# Swaps in a minibinder against a Thermoprotei DNA polymerase beta domain

A tryptophan on one of the target's helices is the landmark of this site, with small hydrophobic residues and glutamates along the same helix and a loop rich in proline and tyrosine nearby. The target is a DNA polymerase beta domain protein region from Thermoprotei, and the binder is an 80-residue minibinder that meets it mainly through its strands. All structures here are computed, and so is every verdict on whether a swap strengthens, weakens or maintains binding.

Target sequence: MVDSRLKLLREWKKVVQVFASIVKMLYPESEVYLFGGAAEKRLTVLSDIDVMVVLRERVTPEKRVEVIARIWETLEKAGIPPYYPLEIHVVDPKTLEEYKRRGAKLIKLA

Starting binder: MIRYHVLVRNETEKKSKLKVFELEGDPKDSEEMASQIAKKLGIDPSKAKLLLETKSGKVRIFEIDGQKYAVRIISEEPIN

A model of the two together, with the target as the first chain:
Amino acid sequence: MVDSRLKLLREWKKVVQVFASIVKMLYPESEVYLFGGAAEKRLTVLSDIDVMVVLRERVTPEKRVEVIARIWETLEKAGIPPYYPLEIHVVDPKTLEEYKRRGAKLIKLA
Amino acid sequence: MIRYHVLVRNETEKKSKLKVFELEGDPKDSEEMASQIAKKLGIDPSKAKLLLETKSGKVRIFEIDGQKYAVRIISEEPIN
């Protein structure tokens, strides 16, 4: 168990691809991005991996909780533990444009 | 005073289901968080302690009544 989890941390790019596939399965019209330290190649072993899910609908606080919880439930079934350092940001297109306007580096995953 | 949601997974019992709880207070206060989680699980809050916290503070491992729980903060909303 410990060896498998250490391997998951070393292979974070594969975990991010699994994340993106799961999000597209659950929300086919969404867009998925990598951003933050991982996108800027500044990731350390202790850093969170920032990922963004862009929904085409309004994101209320209740919707955000529902979406994040559903994604994590599915990630756990795929072997990604809930303590994996993946930080999921659920936003609408307006917020995505604000990130772009501020110069954030965004790598589209799906 | 913040309303926040946590994912809670019993890491000791693999067949347990992932649970979502709504908590209130300061998500930086691990003792307060653990107490609320223990109460929602029907466990004496005095039997909870923090084992590990990630650098971001978003994930914590608690020991509650001899079992390990992984806890992730998934939302934070100011109440007032």

The landmark is the target's Trp72, distinct from the binder's Arg72. Every swap is in the binder, and each mutant is compared with the parent, the best design up to that point.

## Lysine in place of Arg9

With lysine in place of Arg9, predicted affinity is much higher. Both side chains reach from the first strand to lie against the target's Glu76 and Pro82 and form a salt bridge with Glu76, so their own contacts do not explain the gain. Elsewhere, binder Leu18 loses touch with target Glu73, and binder Glu11 no longer sits near Glu76, which may relieve charge repulsion. This mutant becomes the parent.

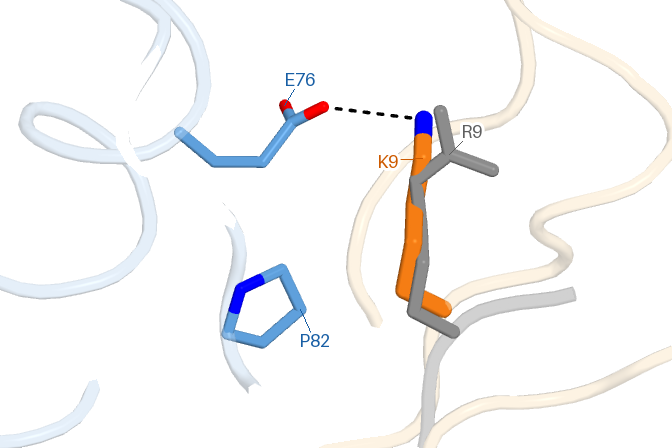
Lysine in place of Arg9 beside target Glu76 and Pro82, with the old side chain gray, the new one orange and target residues blue. These views use one predicted model apiece and draw its polar contacts as dashes; some don't hold up in repeat predictions, and the text doesn't count them.

## Tyrosine in place of Arg72

Tyrosine in place of Arg72 is expected to reduce affinity sharply. The arginine, on the fifth strand, rests against target Trp72 and hydrogen-bonds to the backbone of Pro82, Tyr84 and Leu86. The mutant cannot be placed on the target with confidence, so its contacts are unknown, but a single hydroxyl is probably a poor substitute for arginine's spread of donors. The parent stays.

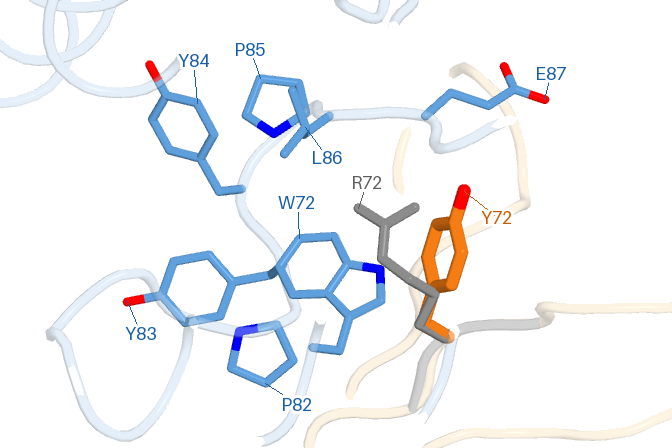
Tyrosine in place of Arg72, laid onto the parent's pose, with target Trp72 and Pro82 through Glu87.

## Proline in place of Lys55

Predicted affinity is higher with proline in place of Lys55. The lysine has no lasting contact with the target, whereas the proline nestles against its Arg5 and Leu46, and binder Leu52 now meets target Met1. The ring plausibly adds nonpolar contact while stiffening its loop. The swap is kept.

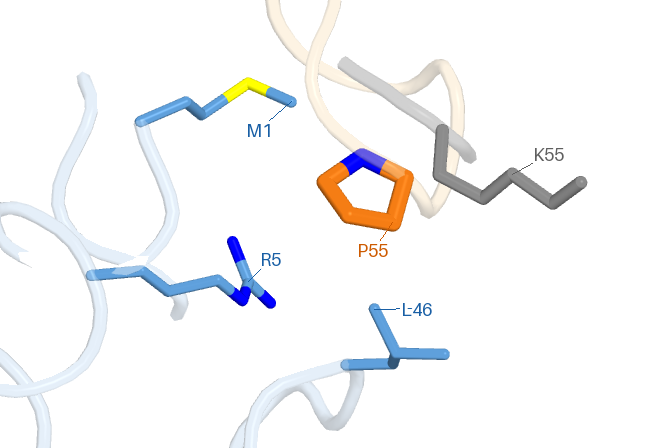
Proline in place of Lys55, with target Met1, Arg5 and Leu46.

## Isoleucine in place of Glu24, lysine in place of Ser56

Together, isoleucine in place of Glu24 and lysine in place of Ser56 are expected to enhance affinity. Position 24, on the second strand, makes no stable contact either way. Loop residue 56 trades a hydrogen bond to target Asp48 for a glancing touch on Leu46 and Asp48. The contacts leave the gain unexplained, though a more positive binder might suit this acid-bearing site. Both swaps carry forward.

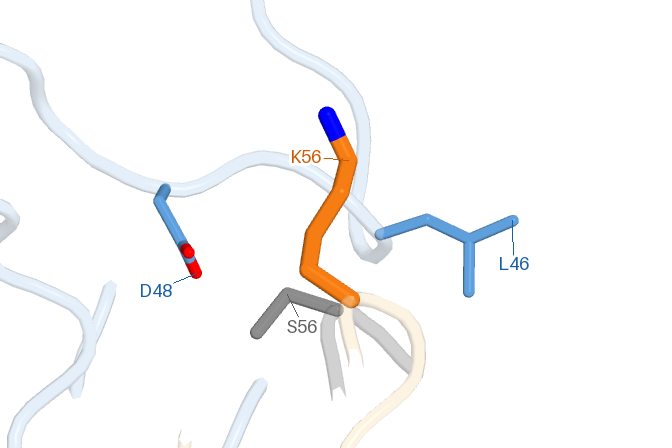
Lysine in place of Ser56, near target Leu46 and Asp48.

## Histidine in place of Arg72

Histidine in place of Arg72 gives lower predicted affinity. It still lies against target Trp72 and bonds to the Pro82 backbone, but the bonds to Tyr84 and Leu86 are gone, probably for lack of reach and donors. Binder Ala70 settles against target Tyr83, yet the parent remains ahead.

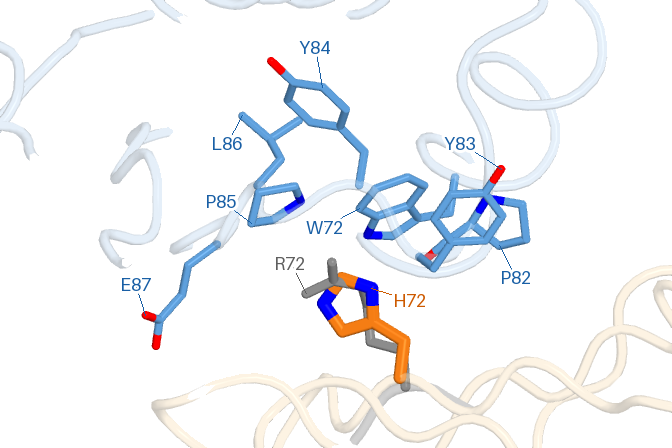
Histidine in place of Arg72, facing target Trp72 and Pro82 through Glu87.

## Threonine in place of Leu18

For threonine in place of Leu18, predicted affinity is far lower. This loop leucine covers target Trp72 and Pro82, while threonine instead hydrogen-bonds to Glu76. Binder Glu11 and Ala70 gain contact with Pro82, but Glu11 also nears the like-charged Glu76. A polar bond seems poor payment for lost hydrophobic cover, and the swap is dropped.

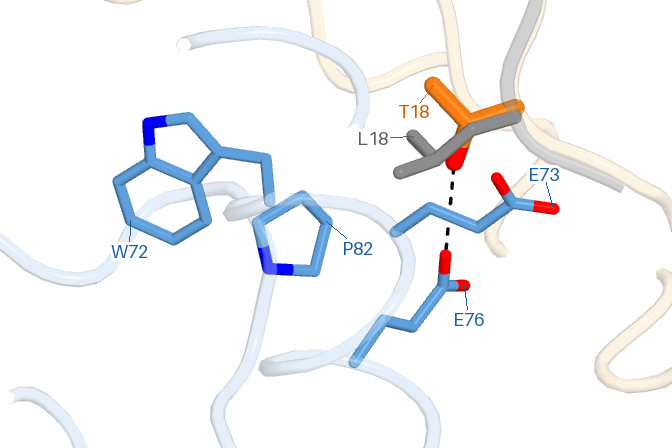
Threonine in place of Leu18, with target Trp72, Glu73, Glu76 and Pro82.

## Asparagine in place of Arg72, aspartate in place of Glu77

Asparagine in place of Arg72, with aspartate in place of Glu77, is expected to reduce affinity. Of arginine's contacts, asparagine retains only the bond to the target's Pro82 backbone. Aspartate, on the same strand, exchanges contact with Pro61 for a salt bridge to Arg64. Binder Lys58 and Ser75 gain contacts with target Glu87 and Arg64 respectively, while binder Leu7 leaves Ala69. Losing the arginine fits the earlier results, although the pair cannot be separated. Neither is kept.

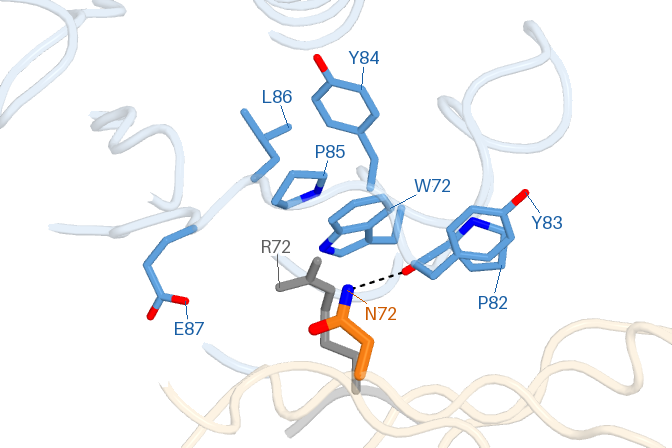
Asparagine in place of Arg72, with target Trp72 and Pro82 through Glu87.

## Leucine in place of Ala70, tyrosine in place of Ser75

Combining leucine in place of Ala70 with tyrosine in place of Ser75 leaves predicted affinity much lower. The original fifth-strand residues only graze target Tyr83 and Val65, respectively. Leucine now presses against Pro82 and Tyr83, and tyrosine spans Pro61, Arg64 and Val65, hydrogen-bonding to Arg64. Added contact does not account for a loss, though the bulk may disturb the strand's fit. The parent is unchanged.

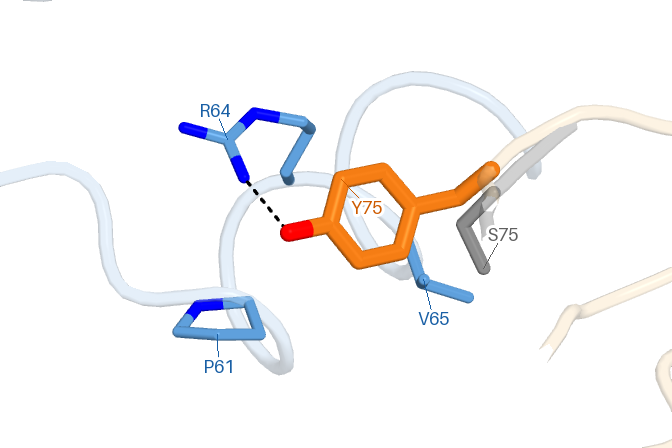
Tyrosine in place of Ser75, with target Pro61, Arg64 and Val65.

## Methionine in place of His5

Predicted affinity is lower with methionine in place of His5. Either first-strand residue rests on target Val65, and binder Glu11 gains contact with Pro82, so the contacts offer no clear cause. Histidine stays.

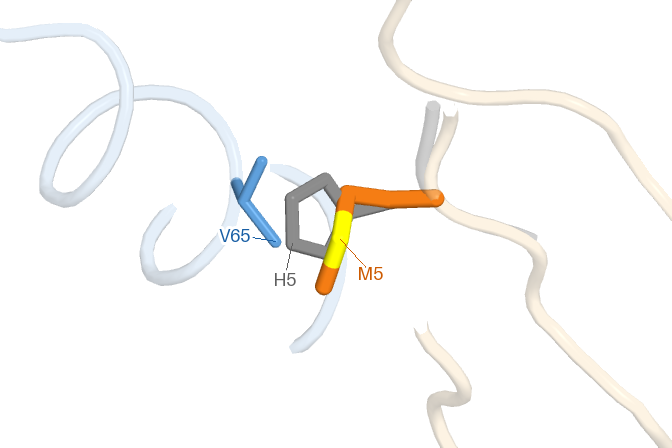
Methionine in place of His5, beside target Val65.

## Glutamine in place of Lys9 and of Glu11

Glutamine in place of both Lys9 and Glu11 is expected to reduce affinity greatly. Position 9 gives up its salt bridge and close fit with target Glu76 and Pro82, leaving a neutral hydrogen bond to Glu76. Loop residue 11 leaves Tyr83 and merely brushes Glu76 and Pro82, while binder Ala70 meets Pro82. The lost charge pair is a likely contributor, and both swaps are discarded.

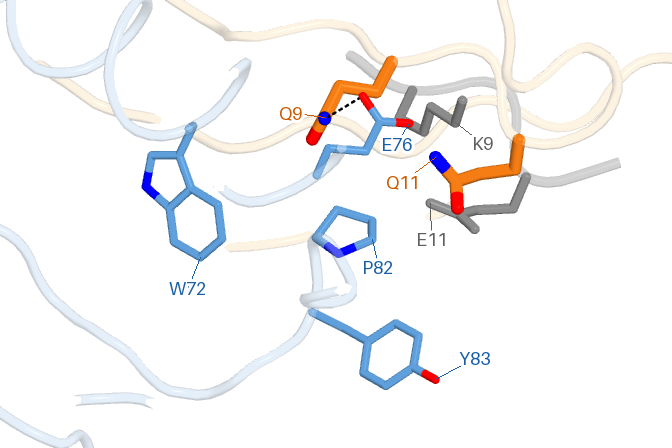
Glutamine in place of Lys9 and Glu11, with target Trp72, Glu76, Pro82 and Tyr83.

## Lysine in place of Glu11, asparagine in place of Val20

With lysine in place of Glu11 and asparagine in place of Val20, predicted affinity is far lower. Residue 11 still lies against target Tyr83, residue 20 still skims Val65 and Ala69, and binder Ile74 gains Ala69. These contacts explain little, but asparagine may suit both the second strand and its nonpolar neighbors poorly. The parent stands.

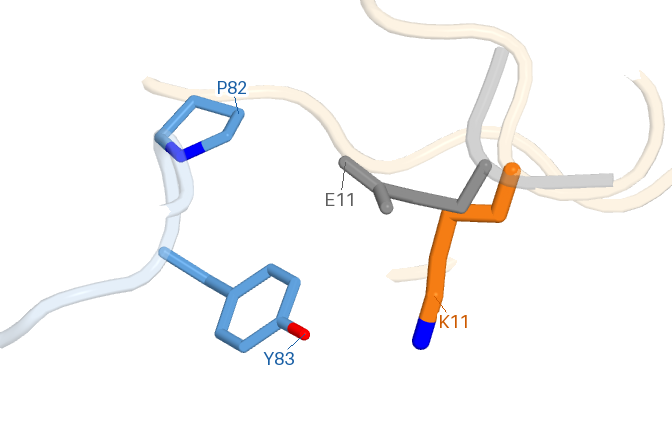
Lysine in place of Glu11, near target Pro82 and Tyr83.

## Tyrosine in place of Leu7, histidine in place of Glu77

Tyrosine in place of Leu7, paired with histidine in place of Glu77, is expected to reduce affinity substantially. The first-strand leucine fits against target Ala69 and Trp72. Tyrosine keeps Trp72 but leaves Ala69 for Pro82, bonding to its backbone, while histidine preserves the contact with Pro61. Binder Ala70 meets Pro82, Lys9 loses its salt bridge, and Glu11 approaches target Glu76. The larger ring may be upsetting this charged corner. Neither swap is retained.

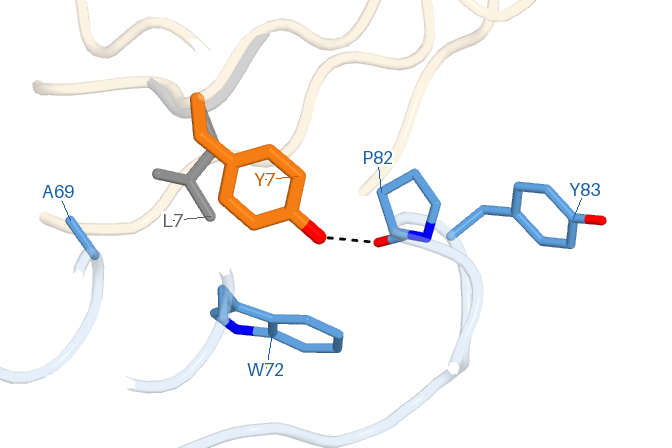
Tyrosine in place of Leu7, with target Ala69, Trp72, Pro82 and Tyr83.

## Arginine in place of Lys9, tyrosine in place of Ala70

Arginine in place of Lys9 plus tyrosine in place of Ala70 yields lower predicted affinity. Arginine maintains the salt bridge to target Glu76 and the contact with Pro82, and tyrosine leans on Pro82 and Tyr83, which alanine scarcely reaches. The result agrees with the earlier preference for lysine, leaving tyrosine's share unknown. The parent is retained.

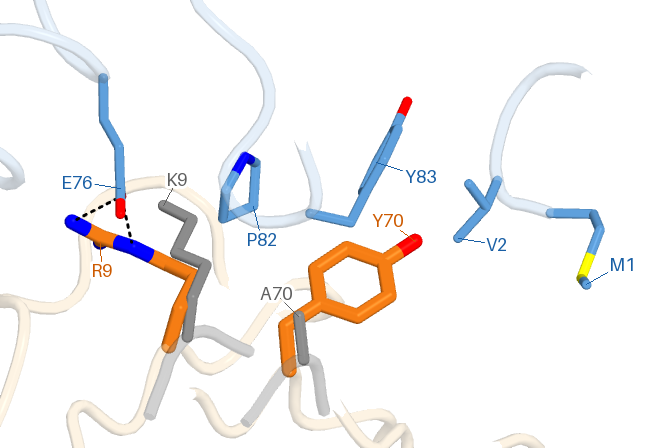
Arginine in place of Lys9 and tyrosine in place of Ala70, with target Glu76, Pro82 and Tyr83.

## Glutamine in place of Lys9, tyrosine in place of Lys56

Predicted affinity is much lower with glutamine in place of Lys9 and tyrosine in place of Lys56. Glutamine touches and hydrogen-bonds to target Glu76, but lacks the salt bridge and the Pro82 contact. Tyrosine sits more firmly on Leu46 than lysine does. Binder Glu11 and Ala70 meet Pro82, with Glu11 again near Glu76, where repulsion may compound the missing positive charge. Both swaps are set aside.

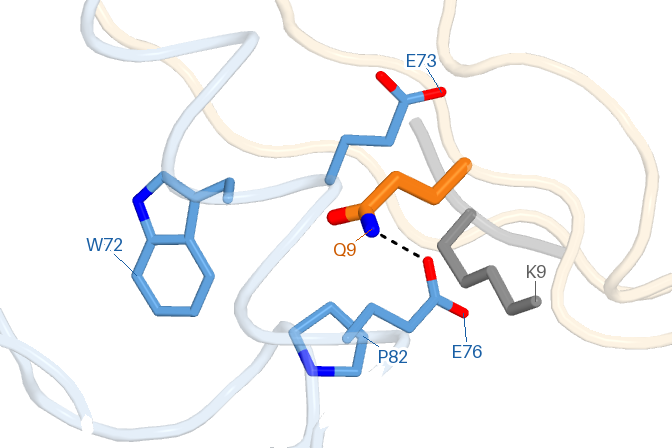
Glutamine in place of Lys9, with target Trp72, Glu73, Glu76 and Pro82.

## Tyrosine in place of Lys9, glutamate in place of Lys58

Tyrosine in place of Lys9, alongside glutamate in place of Lys58, is expected to reduce affinity by a wide margin. Tyrosine contacts target Glu76 and Pro82 without a salt bridge. Loop residue 58 exchanges its bridge to Glu87 for one to Arg5, but lands near the like-charged Asp48. Either lost lysine could matter, and the parent keeps both.

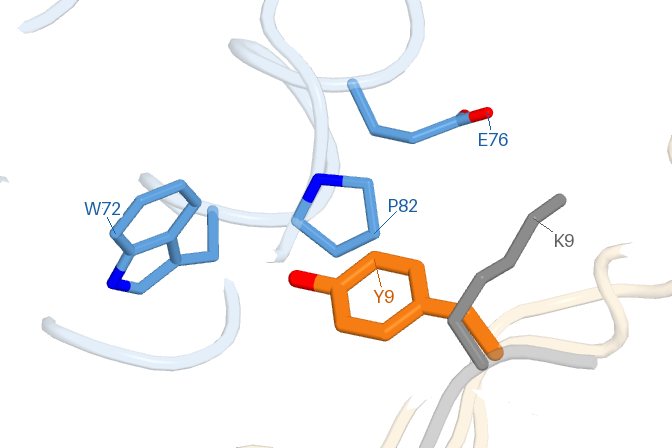
Tyrosine in place of Lys9, with target Trp72, Glu76 and Pro82.

## Leucine in place of Val20, arginine in place of Lys28

Leucine in place of Val20, with arginine in place of Lys28, gives higher predicted affinity. Leucine fits against target Val65 and Ala69, which valine only skims, and binder Ile74 also reaches Ala69. Loop residue 28 has no persistent contact before or after. Fuller hydrophobic packing is a plausible cause, though neither swap is tested alone. Both are adopted.

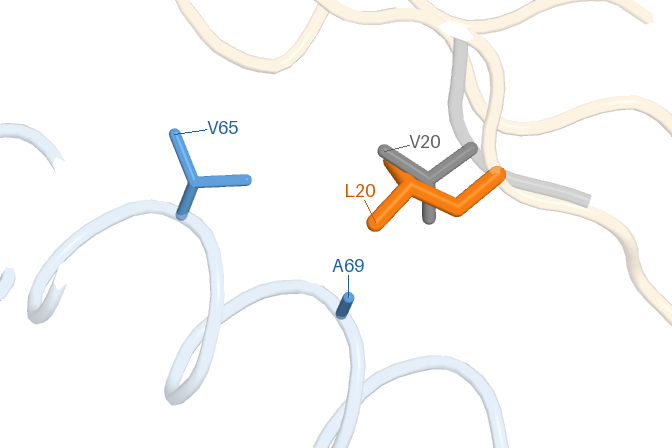
Leucine in place of Val20, with target Val65 and Ala69.

## What the target wants from a binder

That last mutant is the best overall, with a confidently modelled interface and much higher predicted affinity than the start. It carries Lys9, Leu20, Ile24, Arg28, Pro55 and Lys56.

Final binder: MIRYHVLVKNETEKKSKLKLFELIGDPRDSEEMASQIAKKLGIDPSKAKLLLETPKGKVRIFEIDGQKYAVRIISEEPIN

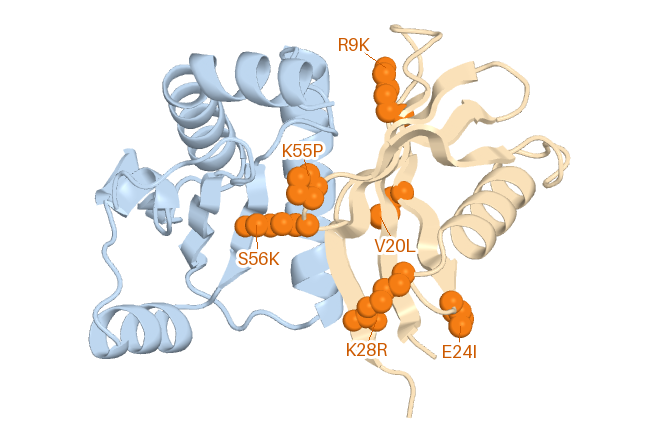
The final complex, with the target pale blue, the binder pale orange and side chains that differ from the start as orange spheres.

The predictions favor arginine at binder position 72, lying against target Trp72 and bonding to the backbone of Pro82, Tyr84 and Leu86. They favor a positive residue at 9 opposite Glu76, lysine more than arginine. Aliphatic side chains at binder positions 7, 18, 20 and 74 cover the helix from target Val65 to Trp72, with binder His5 beside them. At the edge, binder Pro55 suits target Arg5 and Leu46, and binder Lys58 pairs with Glu87.

The models argue against replacing Arg72, making position 18 small and polar, or letting binder Glu11 approach target Glu76. Neutral residues at 9 and added bulk at 7, 70 or 75 also fare badly, though only in paired swaps. Extra contact alone is no assurance of higher predicted affinity.